The target is a cupin domain-containing protein from Minwuia.

Target sequence: MAMTEHARATADACYMIDTGAQRFRAHDTADFWPKMMAGEIEGEALVSFFRMESDFPHWEMHPEGDELFVLHSGEIKVVLEQDGAETVFRLKARQTCVIPRGAWHFAYCVAPGDLTVITFGEGTQHRAVDGAPGTAA

Starting binder sequence: SDEILKKNYKKMMKKLKEYEEEIEEIEEGEMDEEGKEKKQELENLQGLAPKFLFQNSERLKELYQ

Predicted structure:
């Protein structure tokens, strides 16, 4: 019974990396973002486990650090925009890529899959993808 | 855990609607630098919803299927 509490399903947990304390701090995915928005979460980097079955509908940029993608299954197409230049590539199962700090990016879901994301996310910004509500201004 | 997820899903969806309405109000007015800054803050908050949804997608499907 108790042994299952030491092994967490990726659907149920995410982890903050606290580099100063050298600790992984587990959080339930069900309440992580409300707690993060309330300022209740310590740490410098977030390990997230996503099931991707649709496109990520926002451009995202991390000004204070890199982001690592580890794709376990499926396929995505990553669009990076930095310094007026656009790079497009596919990430397939068992591949990884680094999203550089300061690059705007988003991803198309080519085939559904599981993605681990490690993000130094201080100061993260979002921008709607063209044609979504709120893009006209 | 299921109760917490349902509560937070409903809260997130309500917040998204509020952010959308606030952005529309800003866009209906003349958008000065203060308005552009506020719109950006709201867009940053809107971007958290896909993260919540993708992290919880399997559990949400179980609850609402």
């Amino acid at each position: 019974m108790a042994m299952t509490e030491h092994a967490r399903a990726t659907a149920d947990a995410c982890y903050m990396i606290d580099t100063g304390a050298q600790r992984f701090r587990a959080h339930d995915t069900a309440d992580f973002w409300p707690k993060m928005m309330a300022g209740e979460i310590e740490g410098e980097a977030l390990v997230s486990f996503f099931r991707m079955e649709s496109d990520f509908p926002h451009w995202e940029m991390h000004p204070e650090g890199d982001e690592l993608f580890v794709l376990h299954s499926g396929e995505i197409k990553v669009v990076l925009e930095q310094d007026g230049a656009e790079t497009v590539f596919r990430l397939k199962a068992r591949q990884t890529c680094v999203i550089p700090r300061g690059a705007w990016h988003f991803a198309y879901c080519v085939a559904p899959g599981d993605l681990t994301v490690i993000t130094f996310g201080e100061g993260t910004q979002h921008r709607a993808v063209d044609g979504a509500p709120g893009t006209a201004a | 855990s299921d109760e917490i997820l349902k509560k937070n899903y409903k809260k997130m969806m309500k917040k998204l609607k509020e952010y959308e309405e606030e952005i529309e109000e800003i866009e209906e007015g003349e958008m000065d630098e203060e308005g552009k800054e506020k719109k950006q803050e709201l867009e940053n908050l809107q971007g958290l919803a896909p993260k919540f949804l993708f992290q919880n997608s399997e559990r949400l499907k179980e609850l609402y299927q």

Every structure and binding outcome here comes from prediction, and nothing has been measured.

We begin with N8M+P50I+N56Y, which gives a large predicted loss of affinity. In the starting binder, Asn8 and Asn56 hydrogen-bond to the target's Ala30 and Thr29, respectively, while Pro50 rests against its Phe56, Pro57 and His58. The mutant cannot be placed reliably on the target. Removing those amides may be costly, but we cannot single out one mutation.

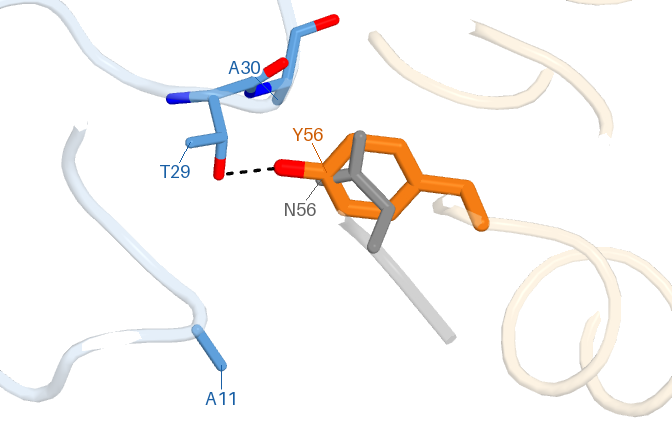
N56Y near the target's Ala11, Thr29 and Ala30, with the old side chain gray, the new one orange and target residues blue. The close-ups each come from a single predicted structure, whose polar contacts are dashed; the discussion ignores those that don't recur across predictions.

With Q40M+L45F+R59K, predicted affinity decreases sharply, and no dependable binding mode emerges. Methionine cannot reproduce the hydrogen bond from binder Gln40 to the backbone of target His126. Leu45 only grazed the target, and lysine keeps the charge, though not the shape, with which Arg59 paired with target Asp12.

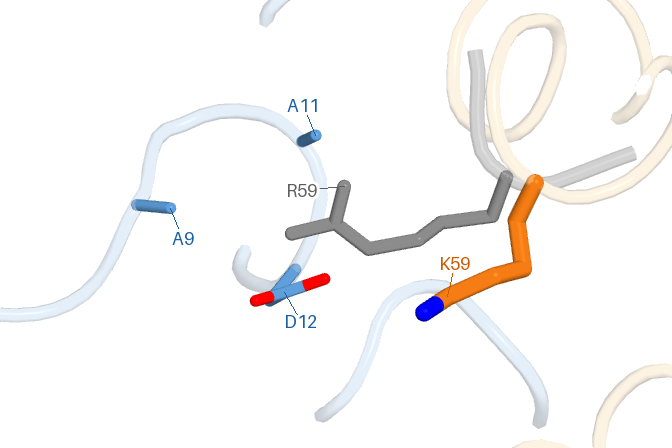
R59K laid onto the earlier pose, near the target's Ala9, Ala11 and Asp12.

Next is E21K, a large predicted loss. Glu21, in the binder's first helix, has no lasting contact with the target, yet reversing its charge leaves the complex uncertain. The contacts do not explain this.

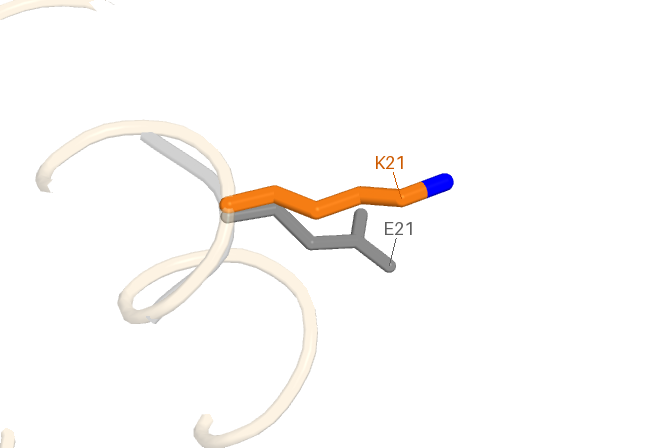
E21K laid onto the earlier pose, with no target residue close enough to draw.

For G29E+Q40S+S57Q, predicted affinity decreases. Binder position 29, in a loop, stays clear of the target. The short Ser40 lacks glutamine's hydrogen bond to target His126, while Gln57 now leans on target Met36. The binder shifts, losing Asn44's hydrogen bonds to His126 and Pro50's contact with target Phe56.

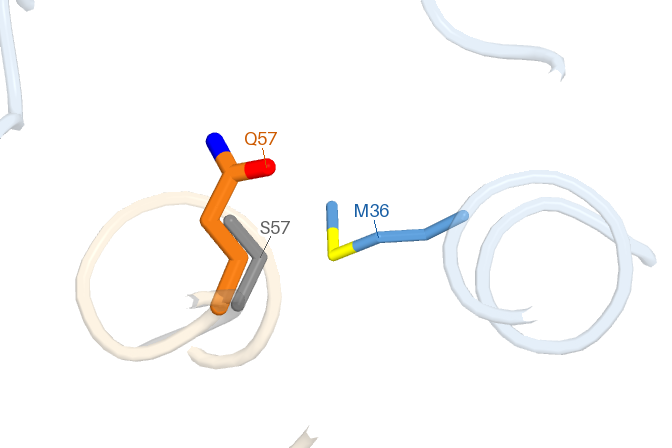
S57Q near target Met36, with the old binder laid onto the new pose.

E27K+F54Q+R59Y brings a steep predicted loss, with no trustworthy placement. Binder Glu27 was away from the interface, but Phe54 lay against the target's Phe50, Met52 and Phe56, a greasy patch that probably suits glutamine poorly. Tyrosine at 59 also removes the charge that paired with target Asp12.

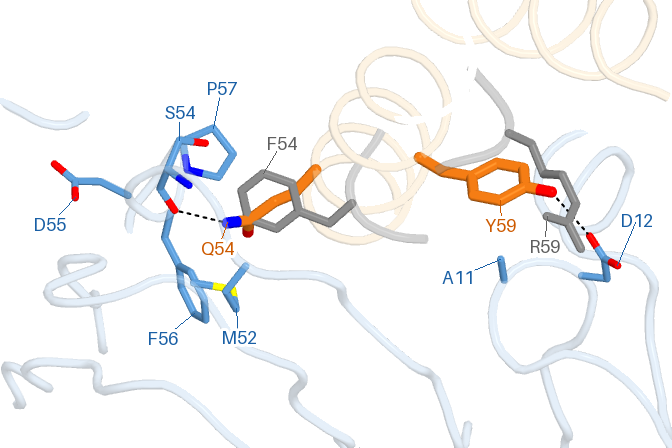
F54Q and R59Y with target residues including Asp12, Met52 and Phe56.

Now take Q55E alone: predicted affinity decreases greatly. Binder Gln55 sat against the target's Thr29 and Phe50 and hydrogen-bonded to its Trp33 and Ser48. Glutamate has nearly the same shape, but it is charged and its side chain cannot donate a hydrogen bond. That may matter in this particular design, although the mutant's pose is too uncertain to tell.

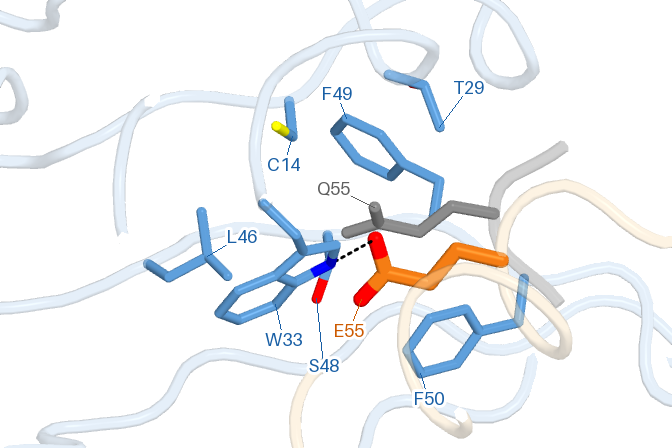
Q55E with target residues including Thr29, Trp33, Ser48 and Phe50.

The mutant F54Q+Q55N+R59N shows a large predicted loss. It removes the binder's aromatic ring at 54, shortens the amide that reached target Trp33 and Ser48, and gives up the salt bridge to target Asp12. Any of these could explain why no clear complex emerges.

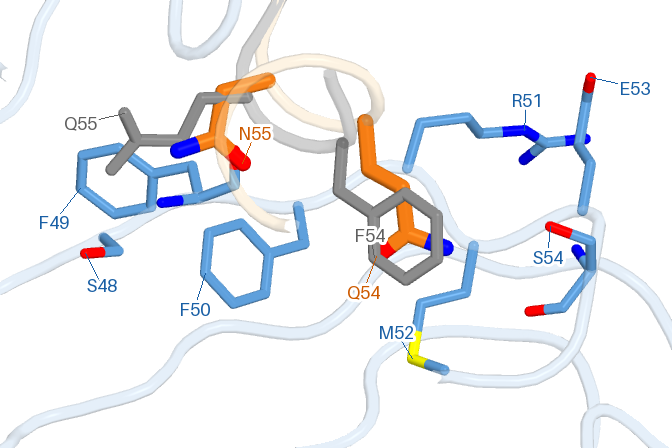
F54Q and Q55N laid onto the earlier pose, beside target residues Ser48 through Ser54.

With I23T, predicted affinity decreases. Neither side chain at this first-helix position holds a contact with the target, yet the binder moves, Asn44 lets go of target His126, and Pro50 leaves target Phe56. A smaller, more polar residue might disturb the binder's own packing.

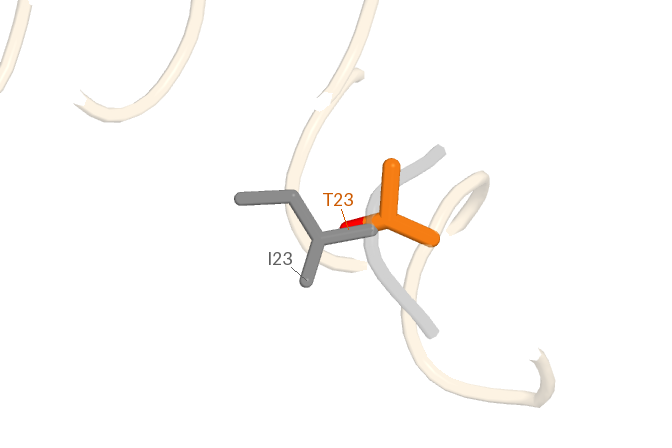
I23T with the old binder laid onto the new pose and no target residue close enough to draw.

R59M produces a large predicted loss and leaves the binding mode unresolved. Methionine is long and flexible like arginine, but cannot form a salt bridge with target Asp12. Since this mutation stands alone, it suggests that the binder depends on arginine's charged tip here.

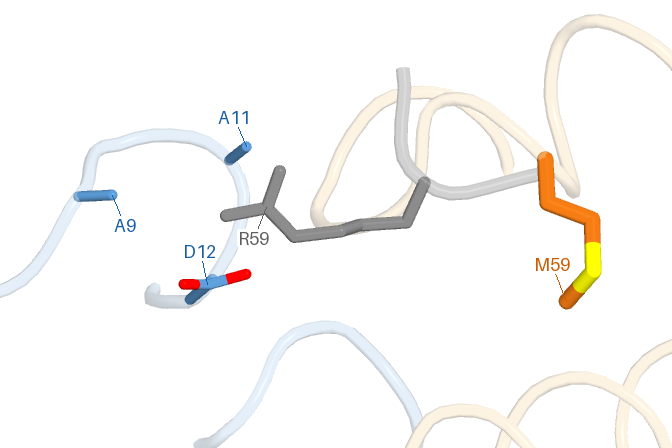
R59M laid onto the earlier pose, near the target's Ala9, Ala11 and Asp12.

For N44I+F54W+R59Y, predicted affinity falls a long way, without a credible pose. Isoleucine lacks the amide with which binder Asn44 bonded to the backbone of target His126, and tryptophan needs more room than Phe54. Arg59 is gone too, so we cannot judge the larger ring separately.

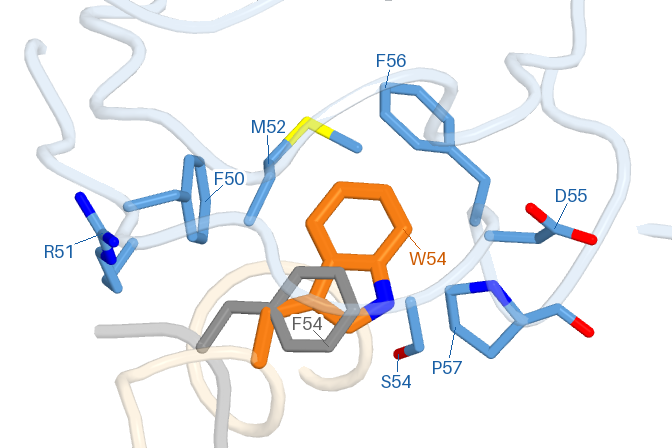
F54W with target residues including Phe50, Met52 and Phe56.

K61Q gives a predicted loss. Binder Lys61 formed a salt bridge with target Glu53, whereas neutral glutamine finds no steady partner. Some contacts elsewhere also slip, including binder Lys51 against target Phe50, although binder Phe54 picks up target Pro57. The charge pair probably helps secure this end of the second helix.

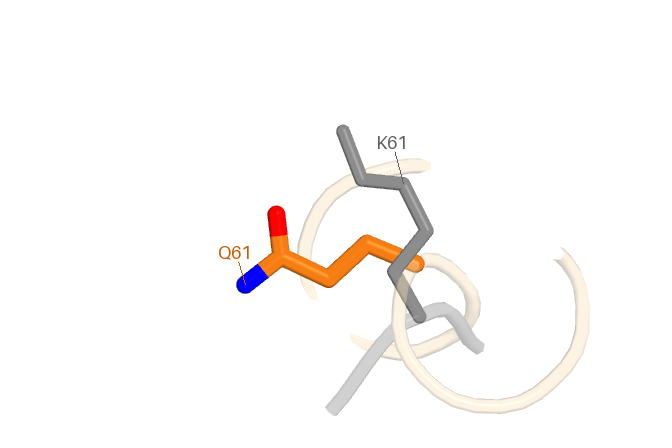
K61Q with the old binder laid onto the new pose and no target residue close enough to draw.

With E43L+N44D+N56K, we see a major predicted loss, and the binder's position becomes uncertain. Its Glu43 only brushed target His126, but Asn44 hydrogen-bonded to that residue's backbone and Asn56 to target Thr29. Exchanging both neutral amides for charges may spoil those bonds.

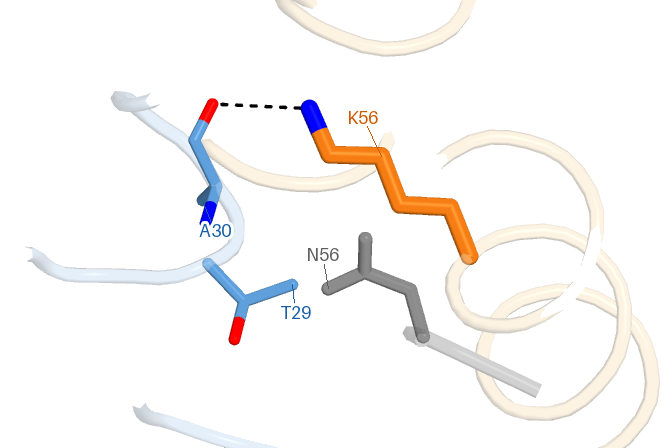
N56K beside the target's Thr29 and Ala30.

Predicted affinity decreases with F54T. Threonine still touches target Phe50, but loses Met52, Phe56 and the backbone hydrogen bond to target Arg51. The binder's Pro50 and Lys51 also come away from target Phe56. A small side chain seems unable to cover this hydrophobic patch.

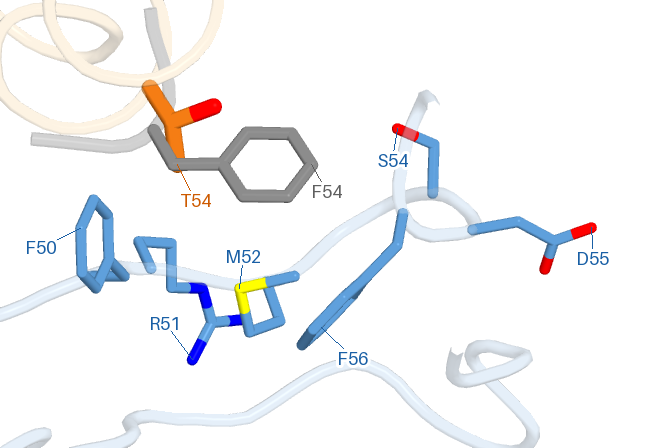
F54T with target residues including Phe50, Arg51, Met52 and Phe56.

L5I gives a large predicted loss. Both leucine and isoleucine rest on target Ala30, so that contact does not explain the result. Elsewhere the binder trades contacts: Asn44 loses its hydrogen bonds to target His126 while Gly47 gains one, and Pro50 leaves target Phe56. Isoleucine's branching near the backbone may subtly alter how the first helix sits.

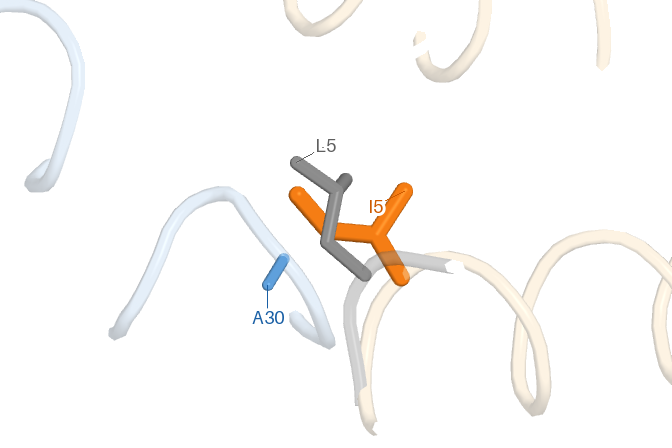
L5I beside target Ala30.

With P50L, predicted affinity increases greatly. Binder Leu50 keeps the contacts with target Pro57 and His58, though not Phe56. Binder Phe54 now reaches Pro57, and Arg59 adds contact with target Ala11 and a salt bridge to target Asp28. Some hydrogen bonds disappear, including that from binder Gln55 to target Ser48. Proline strains a helix, so leucine may relax the second helix while keeping a nonpolar contact. Isoleucine here was tested only alongside other mutations, so it offers no clean comparison. This mutant replaces the starting binder as the best design so far.

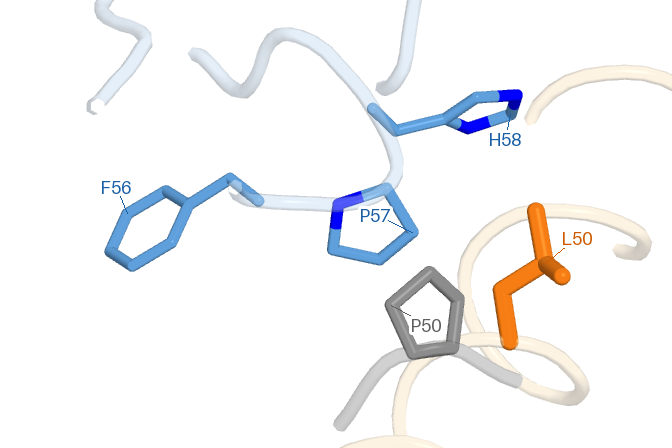
P50L beside the target's Phe56, Pro57 and His58.

On that new background, K51E leaves predicted affinity essentially unchanged. Binder Lys51 lay against the target's Trp33 and Phe50 and paired with its Glu60. Glutamate keeps only the Trp33 contact and puts like charges close together. Surprisingly, the salt bridge appears dispensable. We keep lysine.

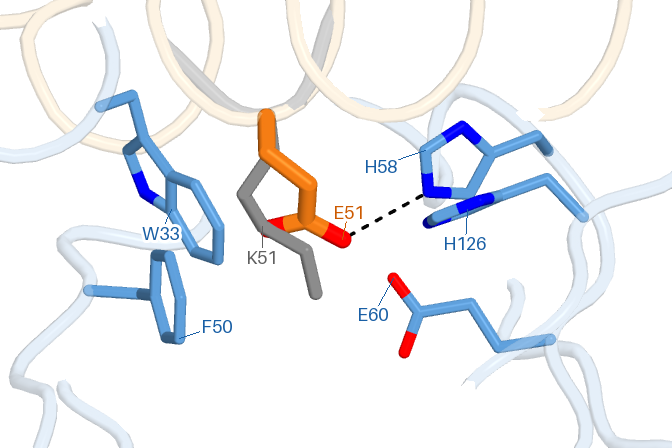
K51E with target residues including Trp33, Phe50 and Glu60.

E43H+G47Q+F54M causes a large predicted loss against the best design so far. The binder adopts a different pose. Positions 43 and 47 formerly skimmed target His58 and His126; now His43 meets target Ala11, and Gln47 bonds to target Thr10, Ala13 and Thr29. Met54 abandons the patch around target Met52 for Phe32, Met36 and Leu46. Added bulk at 47 or the missing ring at 54 could drive the move.

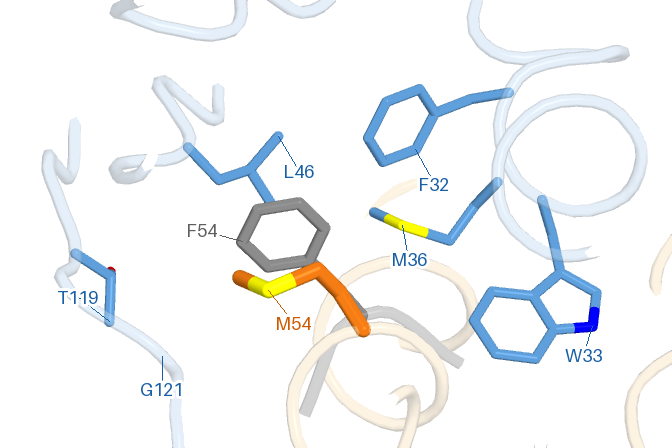
F54M with target residues including Phe32, Met36 and Leu46, the old binder laid onto the new pose.

E43R+L50F+Q55E yields a predicted gain. Binder Arg43, like the glutamate before it, makes only glancing contact. The binder's Phe50 takes over leucine's place on target Pro57 and His58, perhaps offering them a broader surface. Glu55 keeps the hydrogen bond to target Trp33 and lies against that ring and target Phe50. Binder Asn44 gains a hydrogen bond to target Gln125, while Asn56 and Arg59 give up bonds to target Thr29 and Arg59 loses target Asp28.

Remember that Q55E alone was a large predicted loss in the starting binder, so its effect apparently depends on its surroundings. We cannot credit any one mutation, and all three carry forward into the best design so far.

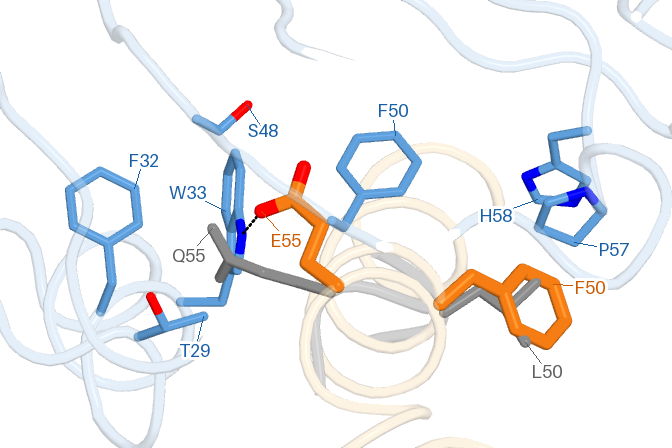
Q55E and L50F with target residues including Trp33, Phe50, Pro57 and His58.

With K15E+N44S+E58I, predicted affinity decreases substantially. Binder position 15 still just grazes target Met37, and 58 still lies against target Arg51, though without a complementary charge. Ser44 loses asparagine's hydrogen bonds to target Gln125 and His126, and binder Phe54 slips off target Ser54 and Asp55. The shortened side chain at 44 is a plausible cause, but it is not isolated.

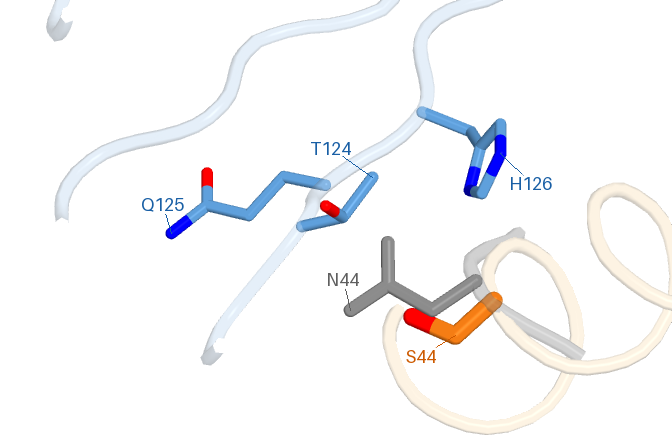
N44S beside the target's Thr124, Gln125 and His126.

The best design overall therefore carries E43R+P50F+Q55E relative to the start, with a large predicted gain in affinity and a confidently modelled interface.

Final binder sequence: SDEILKKNYKKMMKKLKEYEEEIEEIEEGEMDEEGKEKKQELRNLQGLAFKFLFENSERLKELYQ

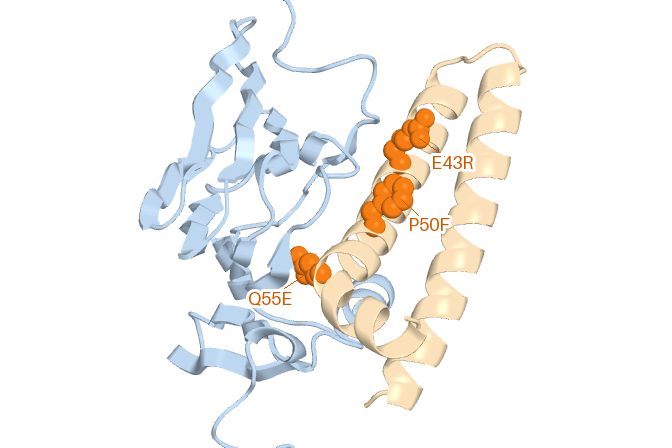
The whole final complex, with the target pale blue, the binder pale orange and side chains that differ from the start as orange spheres.

So what does this target want? The predictions favor a second helix with nonpolar side chains at its center: leucine or phenylalanine rather than proline at binder position 50, against target Pro57 and His58, and phenylalanine at 54, over target Phe50, Met52 and Phe56. Binder Leu48 and Phe52 also cover target Trp33, though neither was varied.

Around that center, they favor Arg59 and Lys61 on the binder, paired with target Asp12 and Glu53. The amides at binder positions 40, 44 and 56 reach the target backbone at His126 and Thr29 and look worth keeping, though they were only changed in combinations. Position 55 offers a hydrogen-bond acceptor to target Trp33, with glutamate tolerated only in the later design, while the charge at 51 matters little.

The predictions argue against shrinking binder position 54, neutralizing 59 or 61, and treating the first helix as free to change: Leu5, Glu21 and Ile23 all prove sensitive, even with little or no target contact.